Biochemist: An arginine on one of the target's helices meets a valine, a threonine and an aspartate of our 93-residue minibinder. The target is the THUMP domain of Escherichia coli tRNA sulfurtransferase.

The target sequence is LAIRDALTRIPGIHHILEVEDVPFTDMHDIFEKALVQYRDQLEGKTFCVRVKRRGKHDFSSIDVERYVGGGLNQHIESARVKLTNPDVTVHLEVEDDRLLLIKGR

The starting binder is MSKAEEVKKDFKEDIEKLFKDDPELKEMALKLLEKIFKKFPNDYKIPGLLEQVFLTAKSPEDMFKDARRTAELHLGKGSEKFKRLDKVLKEVQ

Co-folded model of the target and the binder:
Amino acid sequence: LAIRDALTRIPGIHHILEVEDVPFTDMHDIFEKALVQYRDQLEGKTFCVRVKRRGKHDFSSIDVERYVGGGLNQHIESARVKLTNPDVTVHLEVEDDRLLLIKGR
Amino acid sequence: MSKAEEVKKDFKEDIEKLFKDDPELKEMALKLLEKIFKKFPNDYKIPGLLEQVFLTAKSPEDMFKDARRTAELHLGKGSEKFKRLDKVLKEVQ
């Protein structure tokens, strides 16, 4: 897997968001990559998954949210889903055949 | 409070907040949540598996279809847990 850091600055303050830019093949591959990236961060935490999607796919952003959210829930024993005020928001951006894994703020 | 009770409380709070403007869908989600916890009283992962499906559903039909698909995917079509969960879904549907 190629890891690519991107630097994003918020006007008025300077803060850096870490991202991973990787290729993917299907929703299961998105889930597997998200699991590797977020397993340690999600231990003992509540979380939700939010997806932004650009391009043509045979799935929607909601499809990815449901697939990945369910998978992380099942594979990280101490983590649990919570949609309001979660400890961690798992941000994914899907564009064409590329996946951006945005570490939360 | 047990982990299952924490999950149930959090799920219920999410349903109340996110469906405040759709009382029919809210009532259905709460009914399904209660039946799932009755069937799986100590398996907090079952309701959590479906939470994002329930809370992003646009209609009851989509909720049950997507819940069944998500459950089948993550639990396995032939698994005992899937069979028991599918029965609950059919009872509410």

How does the rest fit together?

Structural biologist: That arginine is R66. Binder helices 3 and 4 lie against its helix, while helices 1 and 3 engage the target loop from I76 to T84. None of these binders has been made or assayed, so the structures and binding effects are all predictions.

Biochemist: Is it true that E51W in the binder would leave binding unaffected?

Structural biologist: No, predicted binding drops sharply. E51, on helix 3, rests against target V81. Tryptophan also reaches target L83, but binder D66 loses its packing against target R66. The rigid ring may be too bulky here.

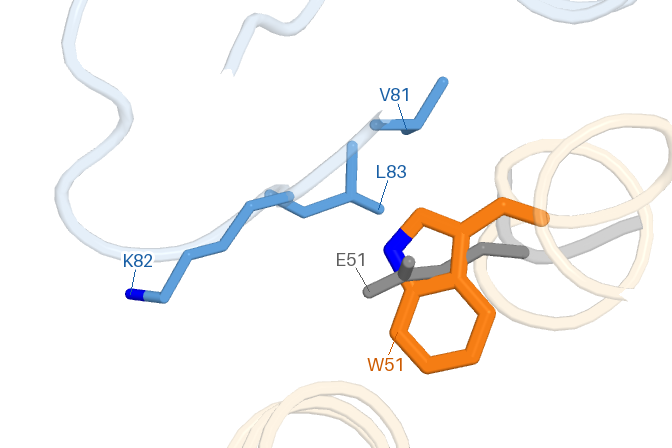
E51W beside target V81, K82 and L83, with the old side chain gray, the new one orange and target residues blue. In every panel, a dashed line is a polar contact in that particular model; the text follows the consensus of the predictions, so the two can differ.

Biochemist: Is the H74N mutant going to bind worse?

Structural biologist: Yes, it is predicted to. On helix 4, H74 hydrogen-bonds to the backbone of target Y67 and G71 and covers G70. Asparagine still touches Y67 but loses the bond to it, perhaps because it is shorter.

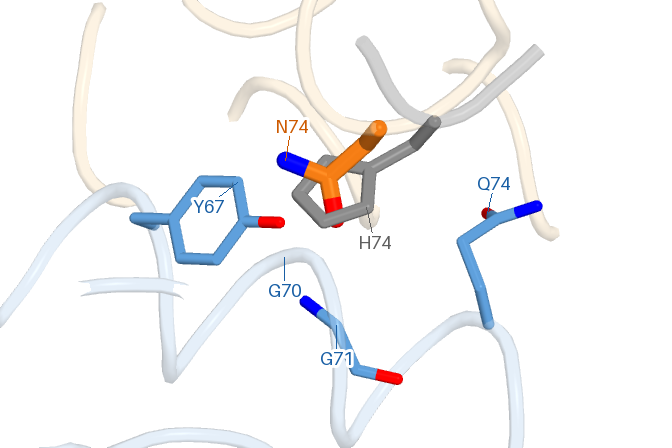
H74N with target Y67, G70, G71 and Q74.

Biochemist: If a mutant with E6R, G48M and H74N were built, would it beat the starting design?

Structural biologist: Probably not; it is predicted to fall far short. On helix 1, E6R removes a salt bridge to target R80. Binder M48, on helix 3, gains contact with R80, but N74 keeps only the bond to target G71. The blame cannot be divided among them.

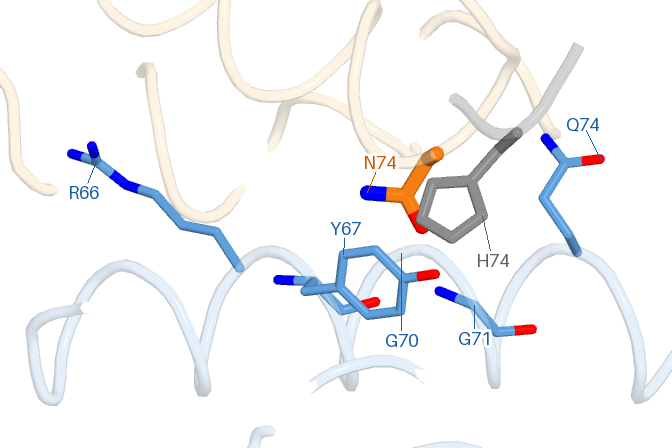
H74N near target R66, Y67, G70 and G71.

Biochemist: Describe the change in predicted affinity from E51T.

Structural biologist: It falls. Threonine adds target L83 to glutamate's V81 contact, while binder Q52 exchanges target E65 for V81. Touching L83 is evidently not enough, and a short, branched side chain may fit poorly.

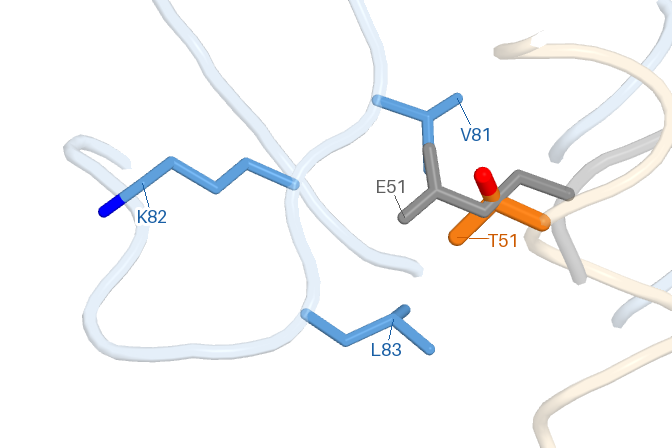
E51T with target V81, K82 and L83.

Biochemist: Would V53Y, L73F and H74L together leave binding unaffected?

Structural biologist: Yes, essentially, in the prediction, so the starting design stays. Binder Y53, on helix 3, keeps valine's contact with target R66. On helix 4, F73 shifts from target Y67 to H28, and L74 covers target G70 and G71 without histidine's hydrogen bonds. Binder D66 loses its salt bridge to R66. New nonpolar contact may offset these losses.

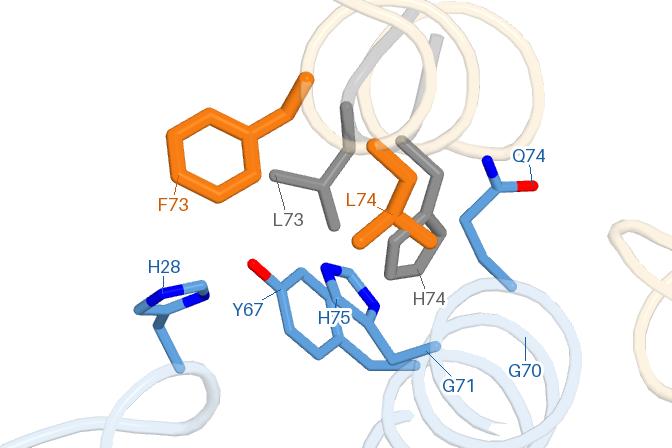
H74L and L73F with target H28, Y67, G70 and G71.

Biochemist: Is a mutant with K45Q, G48E and L55R going to bind worse?

Structural biologist: Yes, far worse by prediction. Originally, binder K45 bonds to the backbone of target N73, I76, E77 and A79, binder G48 grazes target N73 and V81, and binder L55 leans on target L83. With these helix 3 substitutions, the binder cannot be placed reliably, so there are no new contacts to interpret.

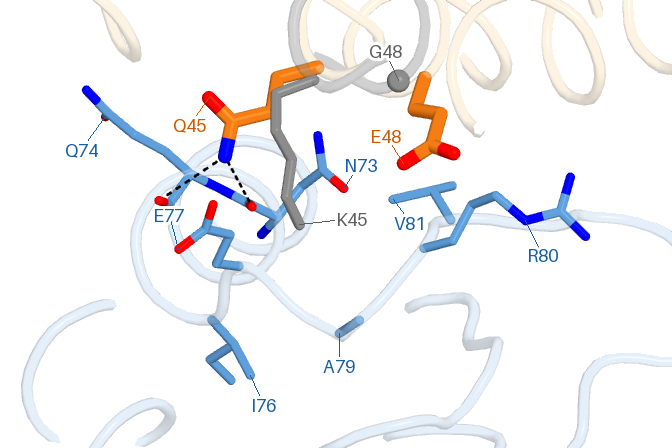
K45Q and G48E with target N73, E77, R80 and V81.

Biochemist: Assuming E51M were built, would it beat the best design so far?

Structural biologist: Most likely, yes; predicted binding improves, and M51 is carried forward. It lies against both V81 and L83 of the target, while binder Q52 and T56 gain contact with target R66 and I62, respectively. A flexible, nonpolar chain plausibly fits this hydrophobic patch better than glutamate, threonine or tryptophan.

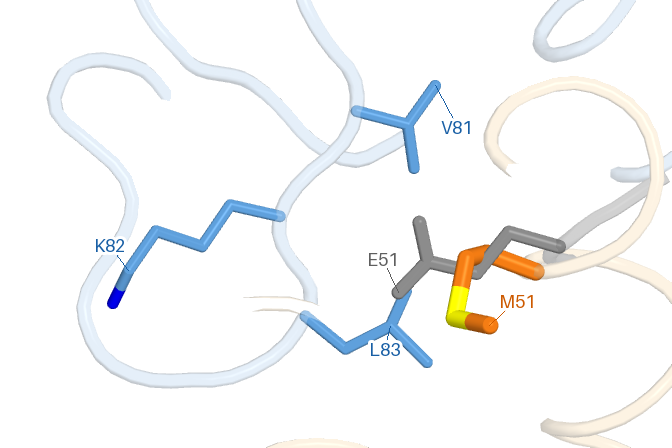
E51M with target V81, K82 and L83.

Biochemist: What happens to predicted affinity with V7W, K45S and T56L?

Structural biologist: It falls steeply, and no dependable bound arrangement emerges. Beforehand, binder V7 touches target R80, and binder T56 hydrogen-bonds to target R66. Leucine lacks that hydroxyl, serine lacks K45's reach to the target backbone, and tryptophan adds bulk. Any of these could contribute.

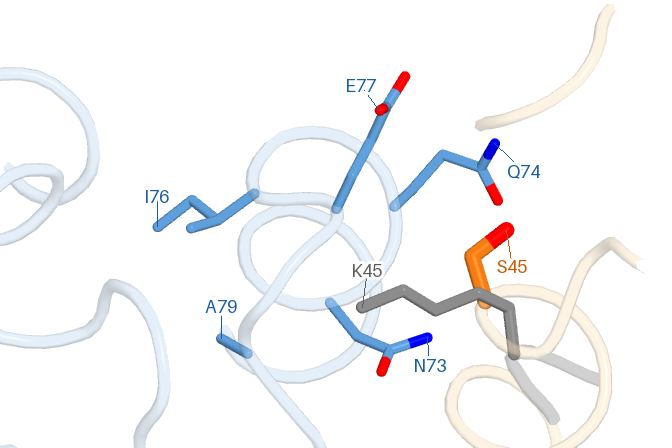
K45S with target N73, I76, E77 and A79.

Biochemist: Is it true that V7A would make no difference to binding?

Structural biologist: No, predicted binding rises, and A7 is kept. This helix 1 position still touches target R80, and now binder F11 and Y44 do too. The smaller side chain may let its aromatic neighbors settle around the arginine.

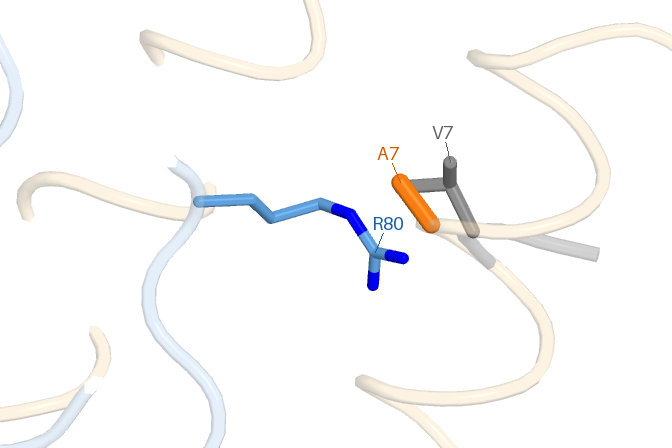
V7A beside target R80.

Biochemist: Will the mutant with E6W, D14E and K31R bind worse?

Structural biologist: Yes, the prediction is much worse. On helix 1, E14 preserves aspartate's bonds to target L83 and T84 and adds a salt bridge to K82. Binder W6 and R31 make no lasting target contact, while A7, D10 and K17 lose packing against the target loop. The new salt bridge apparently cannot compensate.

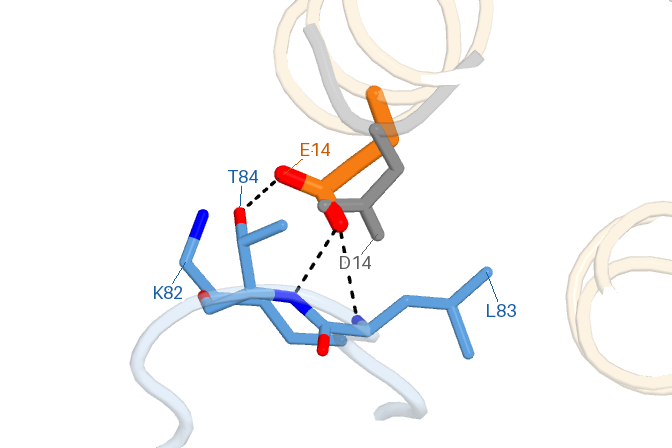
D14E with target K82, L83 and T84.

Biochemist: Would K45N alone, if built, beat the best design so far?

Structural biologist: Probably not; its computed binding is far weaker. Asparagine still bonds to target N73 and A79 but loses the backbone of I76 and E77. Lysine's length and charge probably suit the carbonyls exposed where the target helix ends.

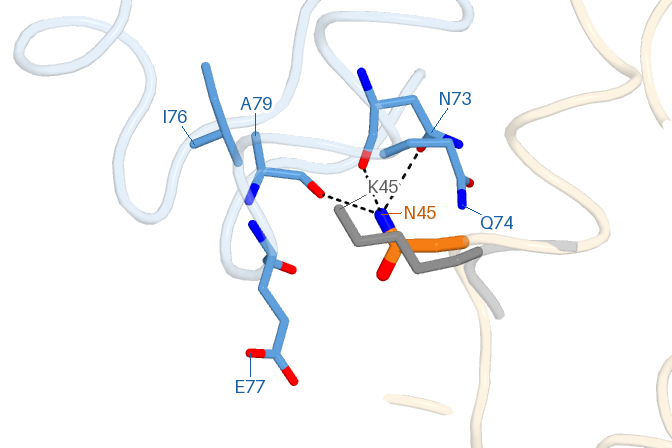
K45N with target N73, I76, E77 and A79.

Biochemist: Describe how predicted affinity changes with A7T, M51A and H74N.

Structural biologist: It drops a long way. Binder T7 only brushes target R80, and binder F11 and Y44 lose that arginine. Binder A51 still meets target V81 and L83, and N74 retains a bond to target Y67's backbone. Looser packing around R80 is one possible cause.

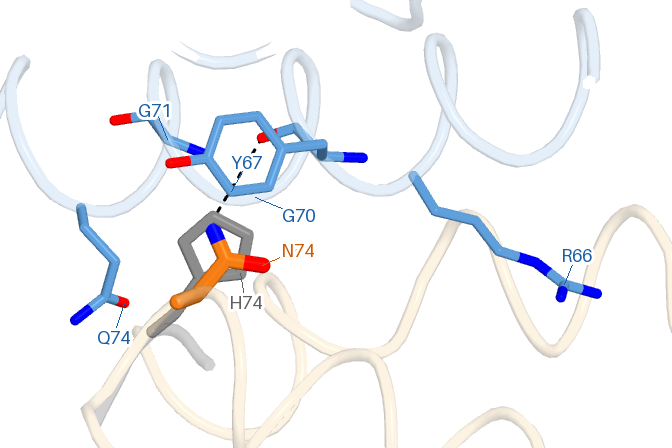
H74N with target R66, Y67, G70 and G71.

Biochemist: Would F19R, M51A and H74N leave binding as it is?

Structural biologist: No, modelled binding is much weaker. Binder A51 scarcely reaches target V81 and L83, and N74 bonds to target G71 instead of Y67. Binder A7, F11 and Y44 all lose target R80. Position 19 has no stable target contact either way, though arginine there might disturb the binder's own fold.

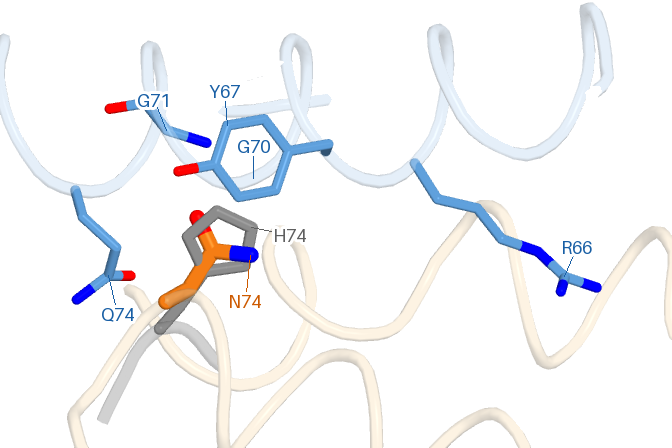
H74N beside target Y67, G70, G71 and Q74.

Biochemist: Is K17R going to bind worse?

Structural biologist: No, about equally in the prediction, so K17 stays. Either residue lies against target T84 from helix 1, suggesting that both long, positive side chains do the same job.

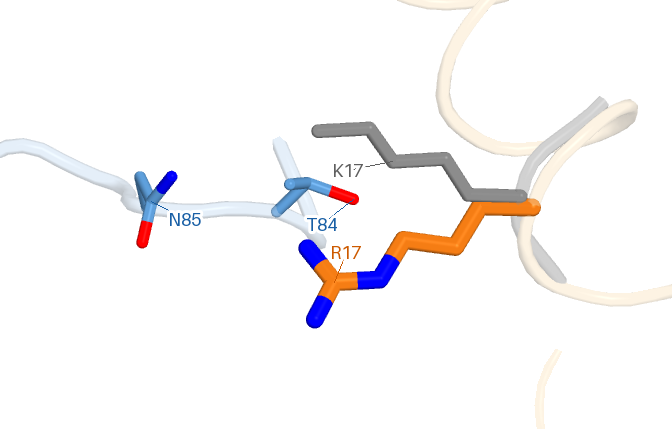
K17R with target T84 and N85.

Biochemist: Suppose Q52P, L55A and T70Q were built together. Would that beat the best design so far?

Structural biologist: Most likely, yes; predicted binding improves, and all three are retained. On helix 3, P52 trades glutamine's bond to the backbone of target V49 for contact with R66, and A55 gives up most of leucine's contact with target R50 and L83. On helix 4, Q70 lies along R66 and bonds to its backbone, where threonine hardly reaches. Enclosing R66 may outweigh the losses, though no substitution is isolated.

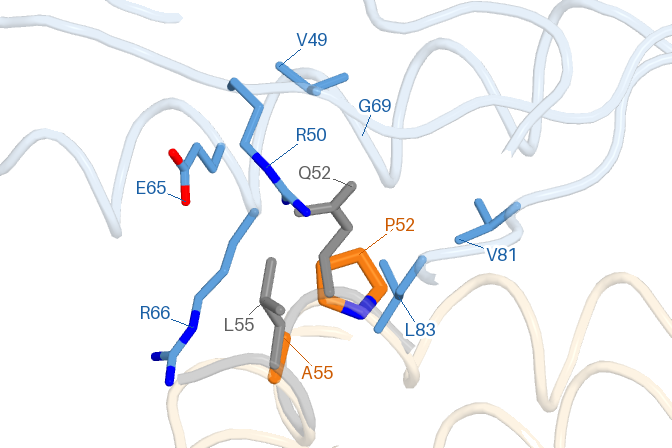
Q52P and L55A with target V49, R50, R66 and L83.

Biochemist: How does predicted affinity respond to D14N, L49F and A57Q?

Structural biologist: It falls heavily. Binder N14 keeps a hydrogen bond to target T84 but loses those to the L83 and T84 backbone, which a carboxylate may accept better. On helix 3, F49 moves from target G70 to Q74. The binder's loop position 57 still only skims target R66, while V53 loses its contact with R66 and Q70 its bond.

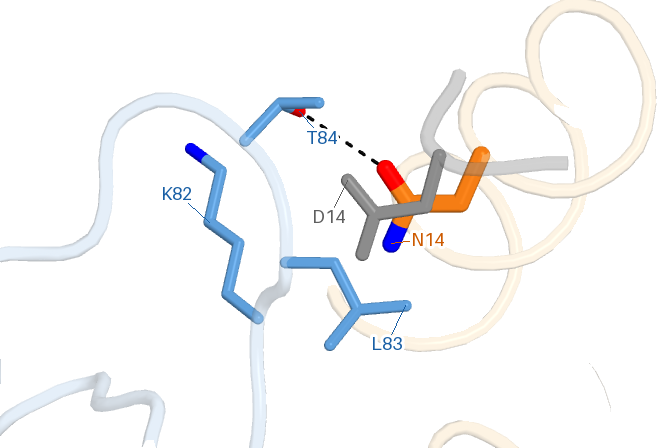
D14N with target K82, L83 and T84.

Biochemist: Is it true that Y44K would leave binding unaffected?

Structural biologist: Yes, predicted binding is essentially unchanged, and Y44 remains. Lysine gives up tyrosine's contact from helix 3 to target R80, while binder D10, E13 and L18 gain packing along the same target loop, which may compensate.

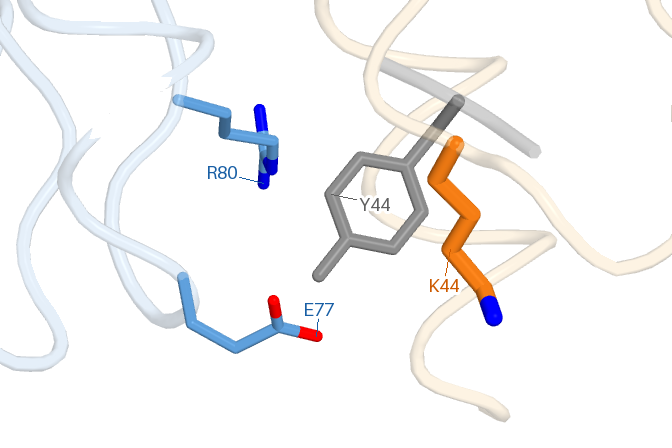
Y44K with target E77 and R80.

Biochemist: Is the mutant with F11Y, F19L and V92L going to bind worse?

Structural biologist: No, it is predicted to bind better, and all three are carried forward. On helix 1, Y11 only grazes target R80 and V81, whereas phenylalanine rests on R80. Binder positions 19 and 92 make no consistent target contact before or after. Binder L18 regains target L83 and T84, but the contacts do not clearly explain the gain.

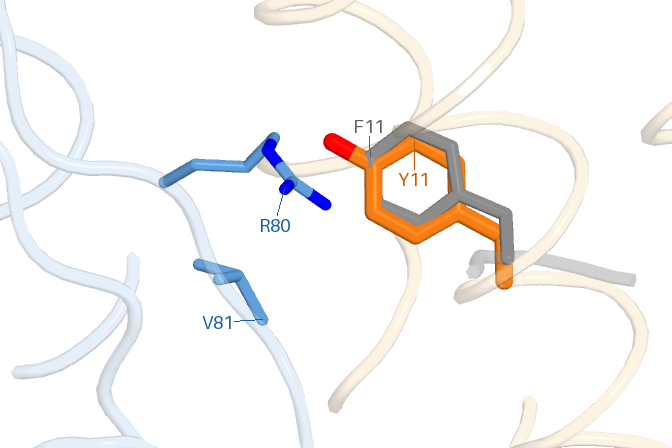
F11Y with target R80 and V81.

Biochemist: If built, would a mutant with D14E, L49F and D66T beat the best design so far?

Structural biologist: Probably not; it is expected to bind more weakly. Binder E14 keeps the bonds to target L83 and T84, but F49 again leaves target G70 for Q74, and T66 cannot form aspartate's salt bridge with target R66. Binder V53 and Q70 also lose interactions with R66, so a looser hold there is a plausible cause.

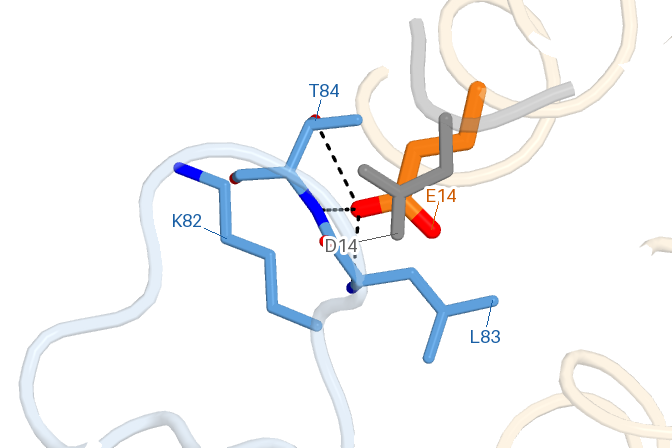
D14E beside target K82, L83 and T84.

Biochemist: Which design is best overall?

Structural biologist: The one carrying V7A, F11Y, F19L, E51M, Q52P, L55A, T70Q and V92L. It is predicted to bind far better than the start, with a confidently modelled interface.

Its sequence is MSKAEEAKKDYKEDIEKLLKDDPELKEMALKLLEKIFKKFPNDYKIPGLLMPVFATAKSPEDMFKDARRQAELHLGKGSEKFKRLDKVLKELQ

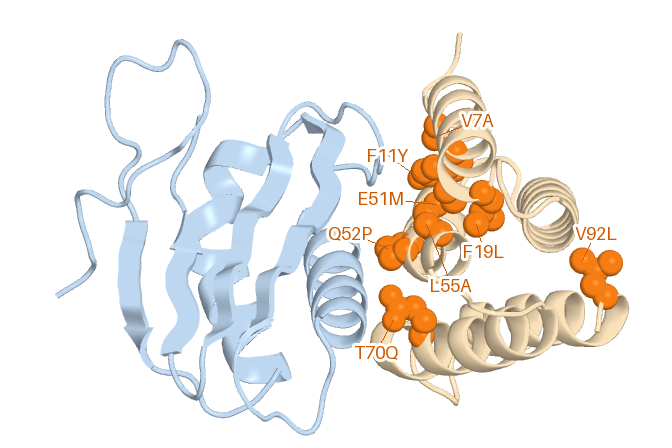
The final complex, with the target pale blue, the binder pale orange and side chains that differ from the start as orange spheres.

Biochemist: So what does this target want from a binder?

Structural biologist: From single substitutions, the predictions favor lysine at binder position 45 to reach the backbone where the target helix ends, flexible, nonpolar methionine at 51 against target L83, and small alanine at 7 beside target R80. At 74, over target G70, they prefer histidine to asparagine.

Less directly, they favor surrounding target R66 with binder P52, V53, T56, D66 and Q70, combining nonpolar contact, hydrogen bonds and a negative charge. The favored design also keeps binder D10 paired with target R80, D14 bonded to the backbone of target L83 and T84, and L49 over target G70.

They argue against shortening binder K45 or putting tryptophan or threonine at 51. Replacing D14, or placing phenylalanine at 49, also looks unfavorable, although those substitutions appear only in combination with others.